# Mutating a minibinder against a DUF2442 domain-containing protein

Target, a DUF2442 domain-containing protein from Gammaproteobacteria: MNTPIDLKLDGKTVARITACSYETPWATGKVEFEDQSLFKKLIAVTSMSSFDLEMDELGLEDDEEERIWNSKLGELGISWDDLKLDHDGRWAISPADSDSQPIFSPRFYESGFMDWRQ

Starting binder, 71 residues: NPSDFRIRLRLRAKEEDGGRLFVRIVATAYDSSGDEVYAEVKQFTLPNKDAIPDLARRVARETRERAEAAQ

This is the structural model for those sequences.
């Protein structure tokens, strides 16, 4: 079944997902946003999370780590408020004419794909 | 015993208007060989900093559970 799935943020449809594949506990799909500004912001938020994980491996002193972390936010053009887009409980998917299902850890890529956990 | 994961939490916080605390946690699990087997970034809103110890314990427990499920 290849019917597009609605992607919802705070109960509002923000994108459509197609070409879904599932490999427990992850799902992947092609995502199409009407609001490209929102999509670009979500990609940046995803990039910040990846950067957080990479930086954790470096073992930097606290002052240097904080400076580099804040510099990365500026580089990506996002703020602390933008990081709230990745807050638990805000994201769901809904097949057409069906109830919404919550999803977790959505990640957005410049390739036009996303992945998430169910 | 692979259930003996080492859990590392790195927390960052920002005070918000109204005295609440927005907390971002990088949670990582390592196996007995020192290899990372699970990692995620999680975010929470807390009423104040006194809630941080309980949050950290909860996140560590959940991270261990997810690492165990991933094996």
């Amino acid at each position: 079944m290849n019917t597009p799935i609605d992607l919802k943020l705070d109960g509002k449809t923000v994108a459509r997902i197609t070409a879904c594949s599932y490999e427990t506990p992850w799902a992947t799909g092609k995502v199409e946003f009407e609001d490209q500004s929102l999509f670009k912001k979500l990609i940046a938020v995803t990039s910040m999370s990846s950067f957080d994980l990479e930086m954790d491996e470096l073992g930097l002193e606290d002052d240097e780590e904080e400076r580099i972390w804040n510099s990365k936010l500026g580089e990506l053009g996002i703020s602390w408020d933008d990081l709230k887009l990745d807050h638990d409980g805000r994201w769901a998917i809904s097949p057409a004419d069906s109830d919404s299902q919550p999803i977790f850890s959505p990640r957005f890529y410049e390739s036009g794909f996303m992945d998430w956990r169910q | 015993n692979p259930s003996d994961f080492r859990i590392r939490l790195r927390l960052r916080a920002k005070e918000e208007d109204g005295g609440r605390l927005f907390v971002r946690i990088v949670a990582t699990a390592y196996d007995s060989s020192g290899d990372e087997v699970y990692a995620e970034v999680k975010q929470f809103t807390l009423p104040n900093k006194d809630a941080i110890p309980d949050l950290a314990r909860r996140v560590a427990r959940e991270t261990r559970e997810r690492a165990e499920a991933a094996q």

The site on the target combines acidic helix residues (Asp52, Asp56, Glu57, Glu65) with hydrophobic ones (Leu53, Trp69, Trp80, Leu83). It also takes in Lys84, a loop carrying Asp86 and His87, and the strand residues Trp26 and Arg117. The binder meets it mainly with its β-strands. All structures and binding effects here are computed estimates, not measurements.

## 1. V26P and T28K

In the binder's third strand, Val26 rests against target Asp52, and Thr28 only grazes target Asp56. Basically, V26P with T28K is predicted to push binding upward, and this mutant becomes the running best.

Pro26 stays against Asp52, while Lys28 lies on target Leu53 and hydrogen-bonds to its backbone. Lysine's longer reach may help, but the mutations are not tested separately.

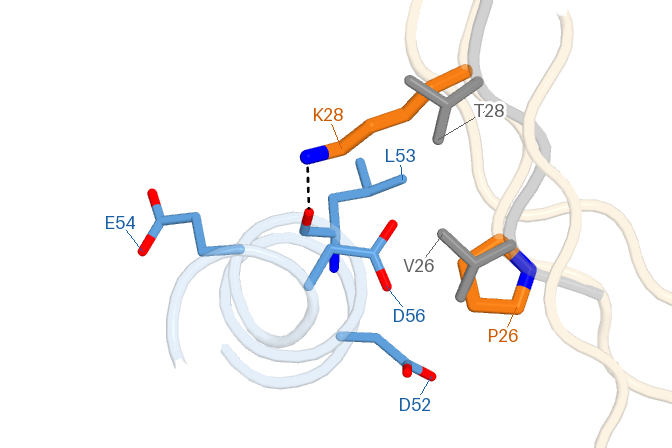
T28K and V26P near target Asp52, Leu53 and Asp56, with old side chains gray, new ones orange and target residues blue. Throughout, dashed lines are the polar contacts of just the one model drawn; the discussion ignores those that don't recur across predictions.

## 2. R10K and F22L

Binder loop residue Arg10 forms salt bridges with target Asp56 and Glu65. Phe22, in the binder's third strand, touches target Trp80, Leu83, Lys84 and His87. Assuming the binder acquires R10K and F22L, the complex is expected to be about as stable as before. Neither is kept.

Lys10 holds only Glu65, and Leu22 only Trp80 and Lys84. Gains elsewhere, including a salt bridge from binder Arg24 to target Asp86, may compensate.

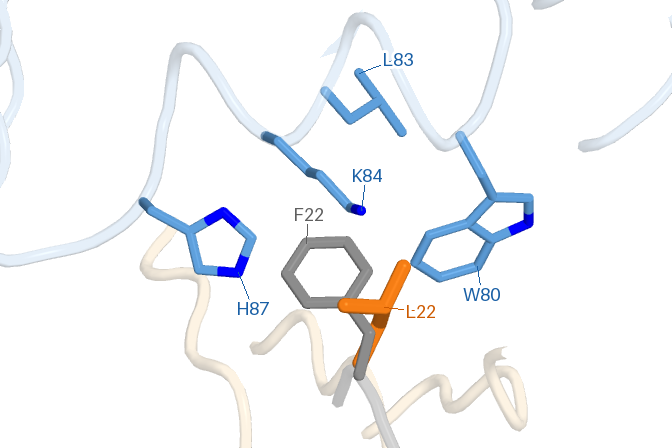
F22L beside target Trp80, Leu83, Lys84 and His87.

## 3. R8G and R12H

Arg8, in the binder's first strand, pairs with target Asp56. Arg12, in the second, pairs with target Asp52 and Glu65 and touches Trp69. Against the running best, R8G with R12H is predicted to leave a poorer binder, and both are dropped.

Gly8 makes no lasting contact. His12 hydrogen-bonds to Asp52 and Trp69, which probably cannot make up for removing positive charge from an acidic surface.

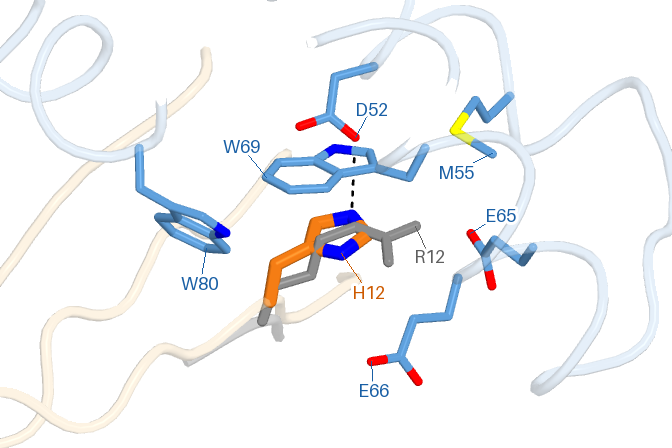
R12H among target Asp52, Glu65, Trp69 and Trp80.

## 4. A39E and Q43P

In the binder's fourth strand, Ala39 touches target Leu53, and Gln43 hydrogen-bonds to the backbone of target Leu83. Put simply, A39E with Q43P makes the modelled binder stick more tightly. Both carry forward.

Glu39 remains on Leu53, and Pro43 settles against target Asp86 and His87. Binder Arg24 gives up target Asp52 and takes over the bond to the Leu83 backbone, a rearrangement that may underlie the gain.

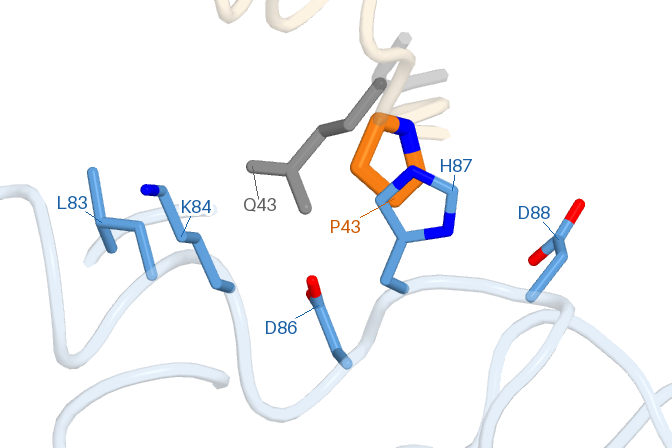
Q43P beside target Leu83, Asp86 and His87.

## 5. R10E and Y38K

Binder Arg10 bridges target Asp56 and Glu65, while Tyr38, in the fourth strand, leans on target Trp26. According to the prediction, the R10E and Y38K mutant binds far worse than the running best, and it is discarded.

No reliable arrangement of the complex emerges, so the new contacts are unknown. Repulsion is plausible, since Glu10 would face acids and Lys38 would sit near target Arg117.

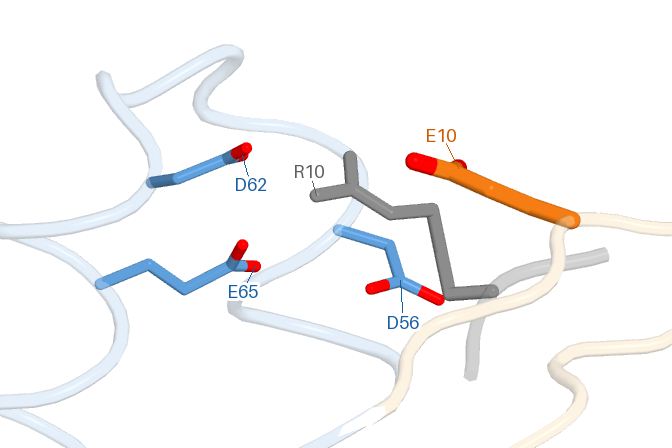
R10E with target Asp56, Asp62 and Glu65.

## 6. P26V and V41I

Binder Pro26 touches target Asp52, and Val41, in the fourth strand, sits against target Ser49 and Leu53. The P26V and V41I mutant, set against the running best, is computed to be a much weaker binder and is not kept.

Both positions retain their partners, and Ile41 also reaches Asp52. Binder Arg24, however, returns to Asp52 and loses its bonds to target Asp86 and the Leu83 backbone. The harm may therefore be indirect.

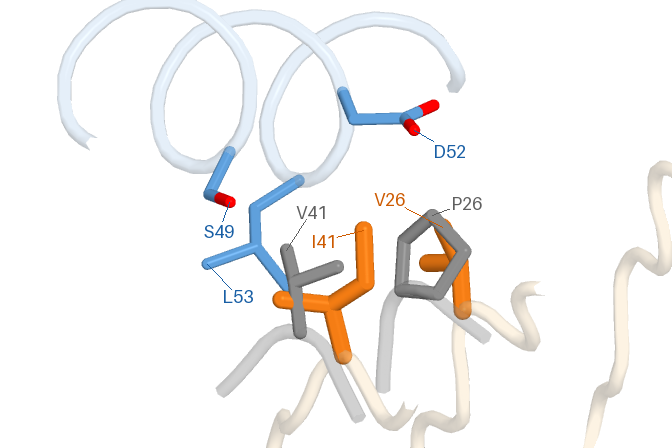
V41I and P26V against target Ser49, Asp52 and Leu53.

## 7. Y38R and P43Q

Binder Tyr38 contacts target Trp26, and binder Pro43 contacts target Asp86 and His87. Basically, Y38R with P43Q pushes predicted binding sharply downward, so the running best stands.

Arg38 loses Trp26 and brings positive charge close to target Arg117. Gln43 reclaims the backbone of target Leu83, while binder Arg24 again trades Leu83 and Asp86 bonds for target Asp52. Either disturbance could explain the drop.

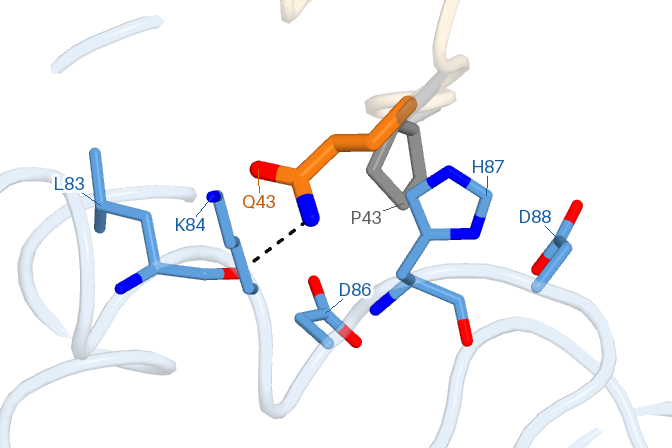
P43Q beside target Leu83, Asp86 and His87.

## 8. R10K and K49A

Binder Arg10 pairs with target Asp56 and Glu65, whereas Lys49, in the binder's helix, has no consistent partner on the target. Assuming the binder acquires R10K and K49A, the complex is predicted to be more stable. This mutant becomes the running best.

Lys10 makes the same salt bridges, and Ala49 stays out of contact. The contacts do not explain the improvement.

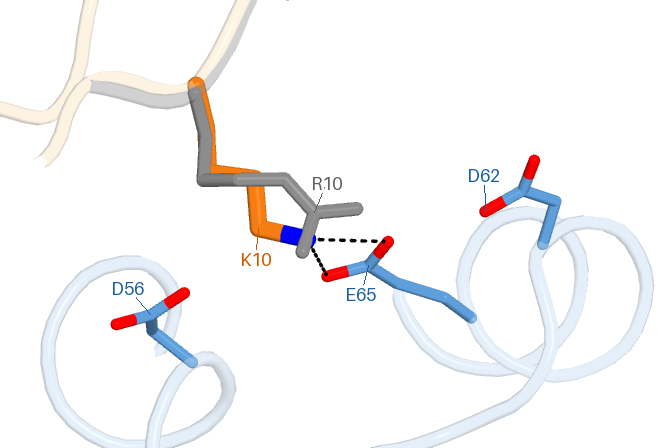
R10K with target Asp56, Asp62 and Glu65.

## 9. K14W and Y38T

Lys14, in the binder's second strand, lies on target Trp80, and binder Tyr38 now touches target Pro25 and Trp26. Against the running best, K14W with Y38T is predicted to leave a far poorer binder. Neither is retained.

The binder cannot be placed with confidence. Tryptophan may be too bulky beside Trp80, or threonine too short to replace the tyrosine ring.

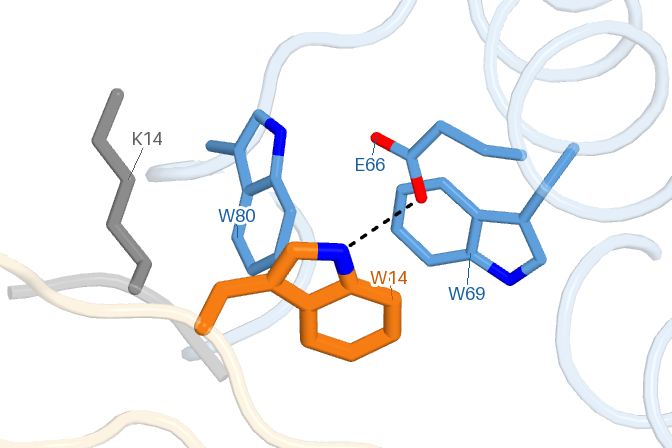
K14W with target Glu66, Trp69 and Trp80.

## 10. E16S and F22Y

Glu16, in the binder's second strand, forms a salt bridge with target Lys84. Binder Phe22 nestles among target Trp80, Leu83, Lys84 and His87. Put simply, E16S with F22Y is expected to make the binder stick much less tightly, and both are dropped.

Tyr22 keeps the ring's contacts and adds hydrogen bonds to the Leu83 and Lys84 backbone. But Ser16 loses Lys84, and binder Lys10 loses target Asp56. The added bonds apparently do not repay the lost charge pairs.

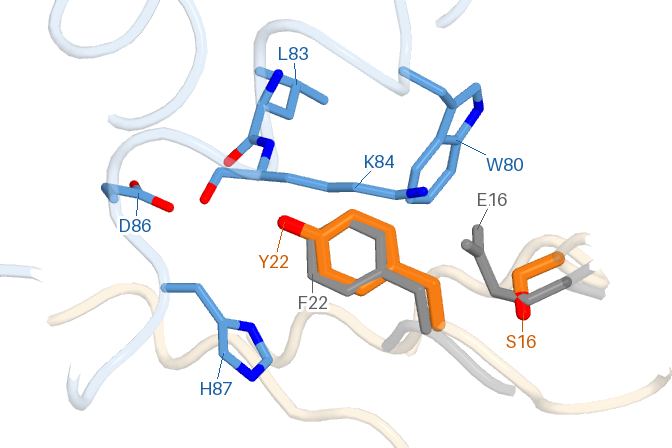
F22Y and E16S near target Trp80, Leu83, Lys84 and His87.

## 11. E39S and E40A

Binder Glu39 touches target Leu53. Its neighbour Glu40 lies against target Trp26, hydrogen-bonds to Ser105 and pairs with Arg117. According to the prediction, the E39S and E40A mutant binds far worse than the running best, and it is set aside.

Ser39 still touches Leu53, but Ala40 merely brushes it, and binder Tyr38 comes away from target Pro25 and Trp26. Glu40 may anchor this region, although its effect is not isolated.

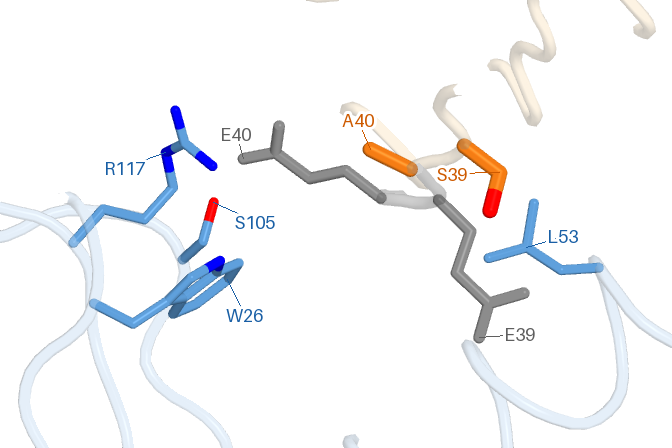
E40A and E39S with target Trp26, Leu53, Ser105 and Arg117.

## 12. P26V and R66Q

Binder Pro26 rests on target Asp52. Arg66, in the binder's helix, touches target Arg117 despite their like charges. The P26V and R66Q mutant, set against the running best, is modelled as a much weaker binder and is discarded.

Gln66 hardly reaches Arg117, and Val26 adds contact with target Asp56. As in mutant 6, binder Arg24 exchanges the target's Leu83 backbone for Asp52. The recurrence suggests that Pro26 helps position Arg24.

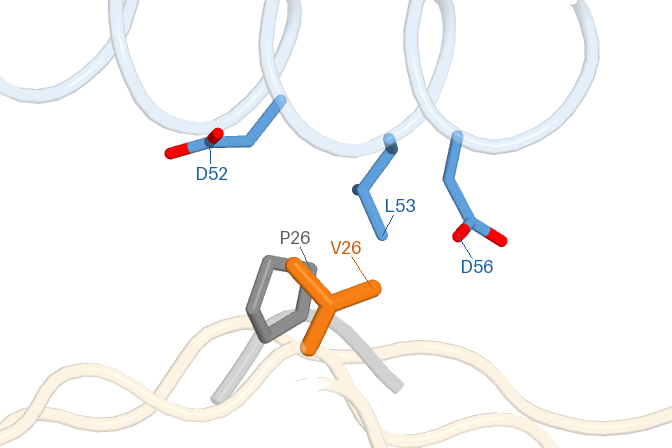
P26V beside target Asp52, Leu53 and Asp56.

## 13. R24T and F44H

Arg24, in the binder's third strand, hydrogen-bonds to target Ser49 and the Leu83 backbone and pairs with Asp86. Phe44, in the fourth, skims target His87. Basically, R24T with F44H drives computed binding steeply downward. Neither carries forward.

His44 is as peripheral as Phe44, while Thr24 makes only glancing contacts. The likelier cause is that short, neutral threonine cannot span arginine's polar network.

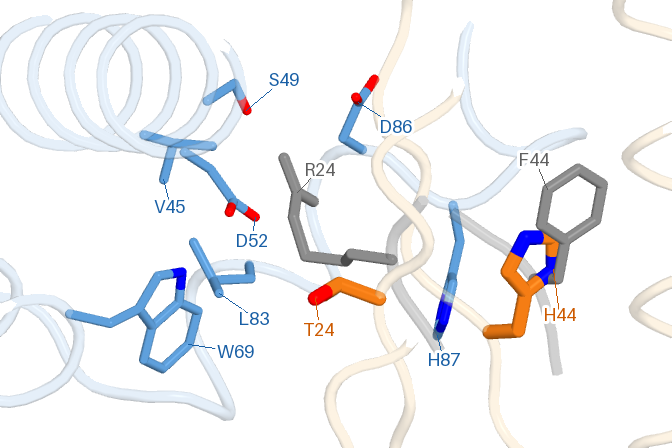
R24T and F44H with target Ser49, Asp52, Leu83, Asp86 and His87.

## 14. R12K and E16M

Binder Arg12 bridges target Asp52 and Glu65 and lies on Trp69, while binder Glu16 pairs with target Lys84. Assuming the binder acquires R12K and E16M, the complex is expected to be far less stable, so the running best stays.

The modelled complex is too uncertain to show contacts. Lysine may be unable to bridge the acids as arginine's broad head does, and methionine has no charge to offer Lys84.

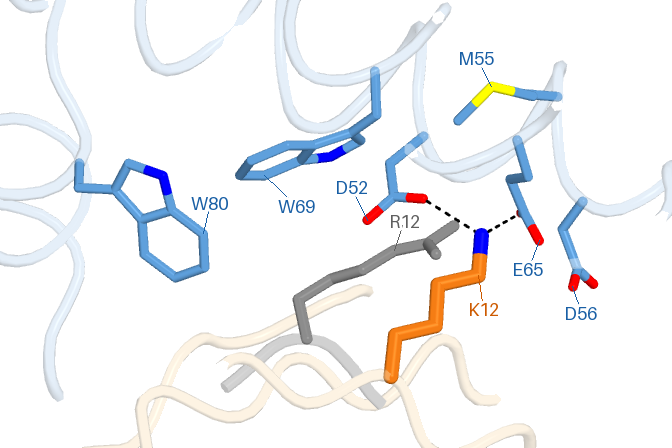
R12K among target Asp52, Glu65, Trp69 and Trp80.

## 15. E16Q and E39S

Binder Glu16 pairs with target Lys84, and binder Glu39 rests on target Leu53. Against the running best, E16Q with E39S is predicted to leave a poorer binder, and neither is kept.

Gln16 replaces the salt bridge with a hydrogen bond, and Ser39 still contacts Leu53. Weaker attraction to Lys84 is plausible, but E39S, shared with mutant 11, could also contribute.

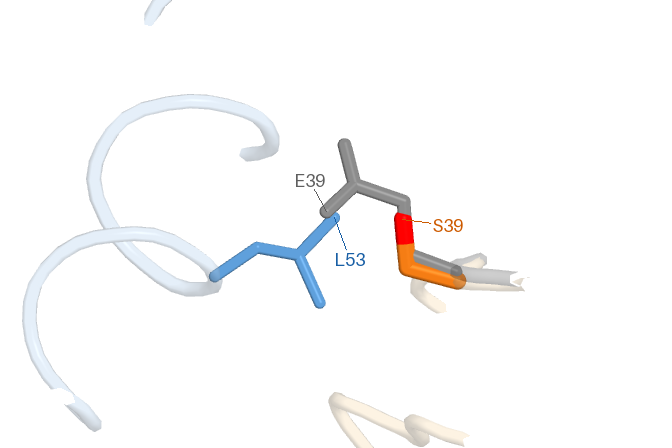
E39S beside target Leu53.

## 16. F22M and K28R

Binder Phe22 contacts target Trp80, Leu83, Lys84 and His87. Binder Lys28 bonds to the backbone of target Leu53 and now pairs with Asp56 and Glu57. Put simply, F22M with K28R is predicted to make the binder stick much less tightly. Both are dropped.

Met22 loses Leu83 and His87, Arg28 loses Asp56, and binder Thr45 loses its hydrogen bond to His87. Leu22 gives up the same contacts in mutant 2 at no net cost, so removing the ring may not be the whole explanation.

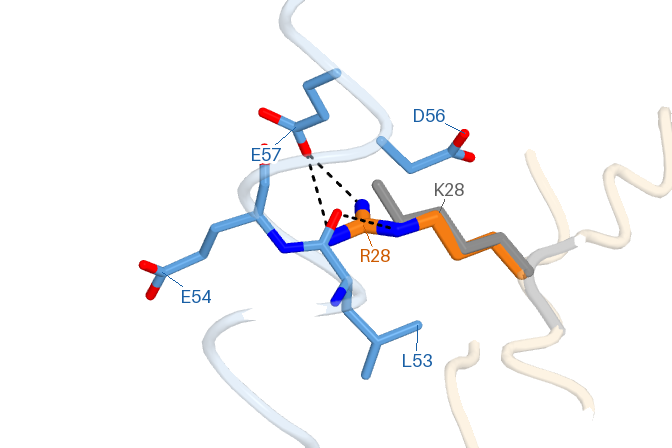
K28R with target Leu53, Asp56 and Glu57.

## The overall best design

Mutant 8 is the overall best, carrying R10K, V26P, T28K, A39E, Q43P and K49A. It is predicted to bind far better than the start, with a confidently modelled interface.

Final binder: NPSDFRIRLKLRAKEEDGGRLFVRIPAKAYDSSGDEVYEEVKPFTLPNADAIPDLARRVARETRERAEAAQ

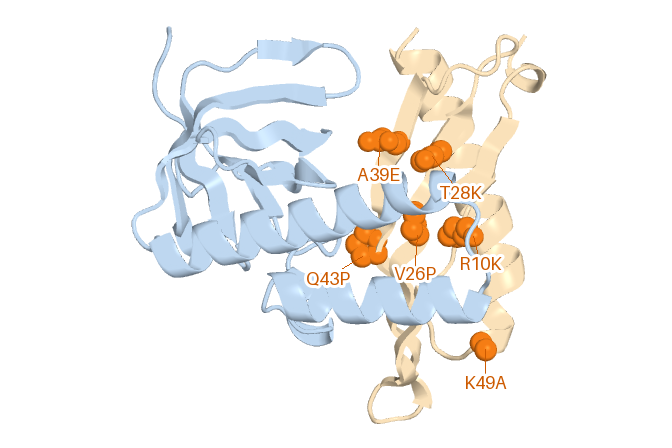
The final complex, with the target pale blue, the binder pale orange and side chains that differ from the start as orange spheres.

## What this target wants from a binder

Because mutations come in pairs, preferences at single positions are inferences. The predictions favor positive side chains facing the target's Asp52, Asp56, Glu57 and Glu65: binder Arg8, Arg12, Lys28, and lysine or arginine at position 10. They favor acids opposite the target's basic residues, with binder Glu16 at Lys84 and binder Glu40 at Arg117.

They also favor binder Arg24 reaching target Ser49, Asp86 and the Leu83 backbone, an arrangement seen with proline at both binder positions 26 and 43. For nonpolar contact, the favored design sets Phe22 and Lys14 on target Trp80, Tyr38 on target Pro25 and Trp26, and Val41 and Glu39 on target Leu53.

The predictions disfavor removing or reversing paired charges, shortening binder Arg24, and replacing binder Tyr38 or either of those prolines. Even conservative swaps such as R12K, F22Y, K28R and V41I appear in mutants predicted to bind far worse, so each change is best judged by its effect on the surrounding contacts as well as its own.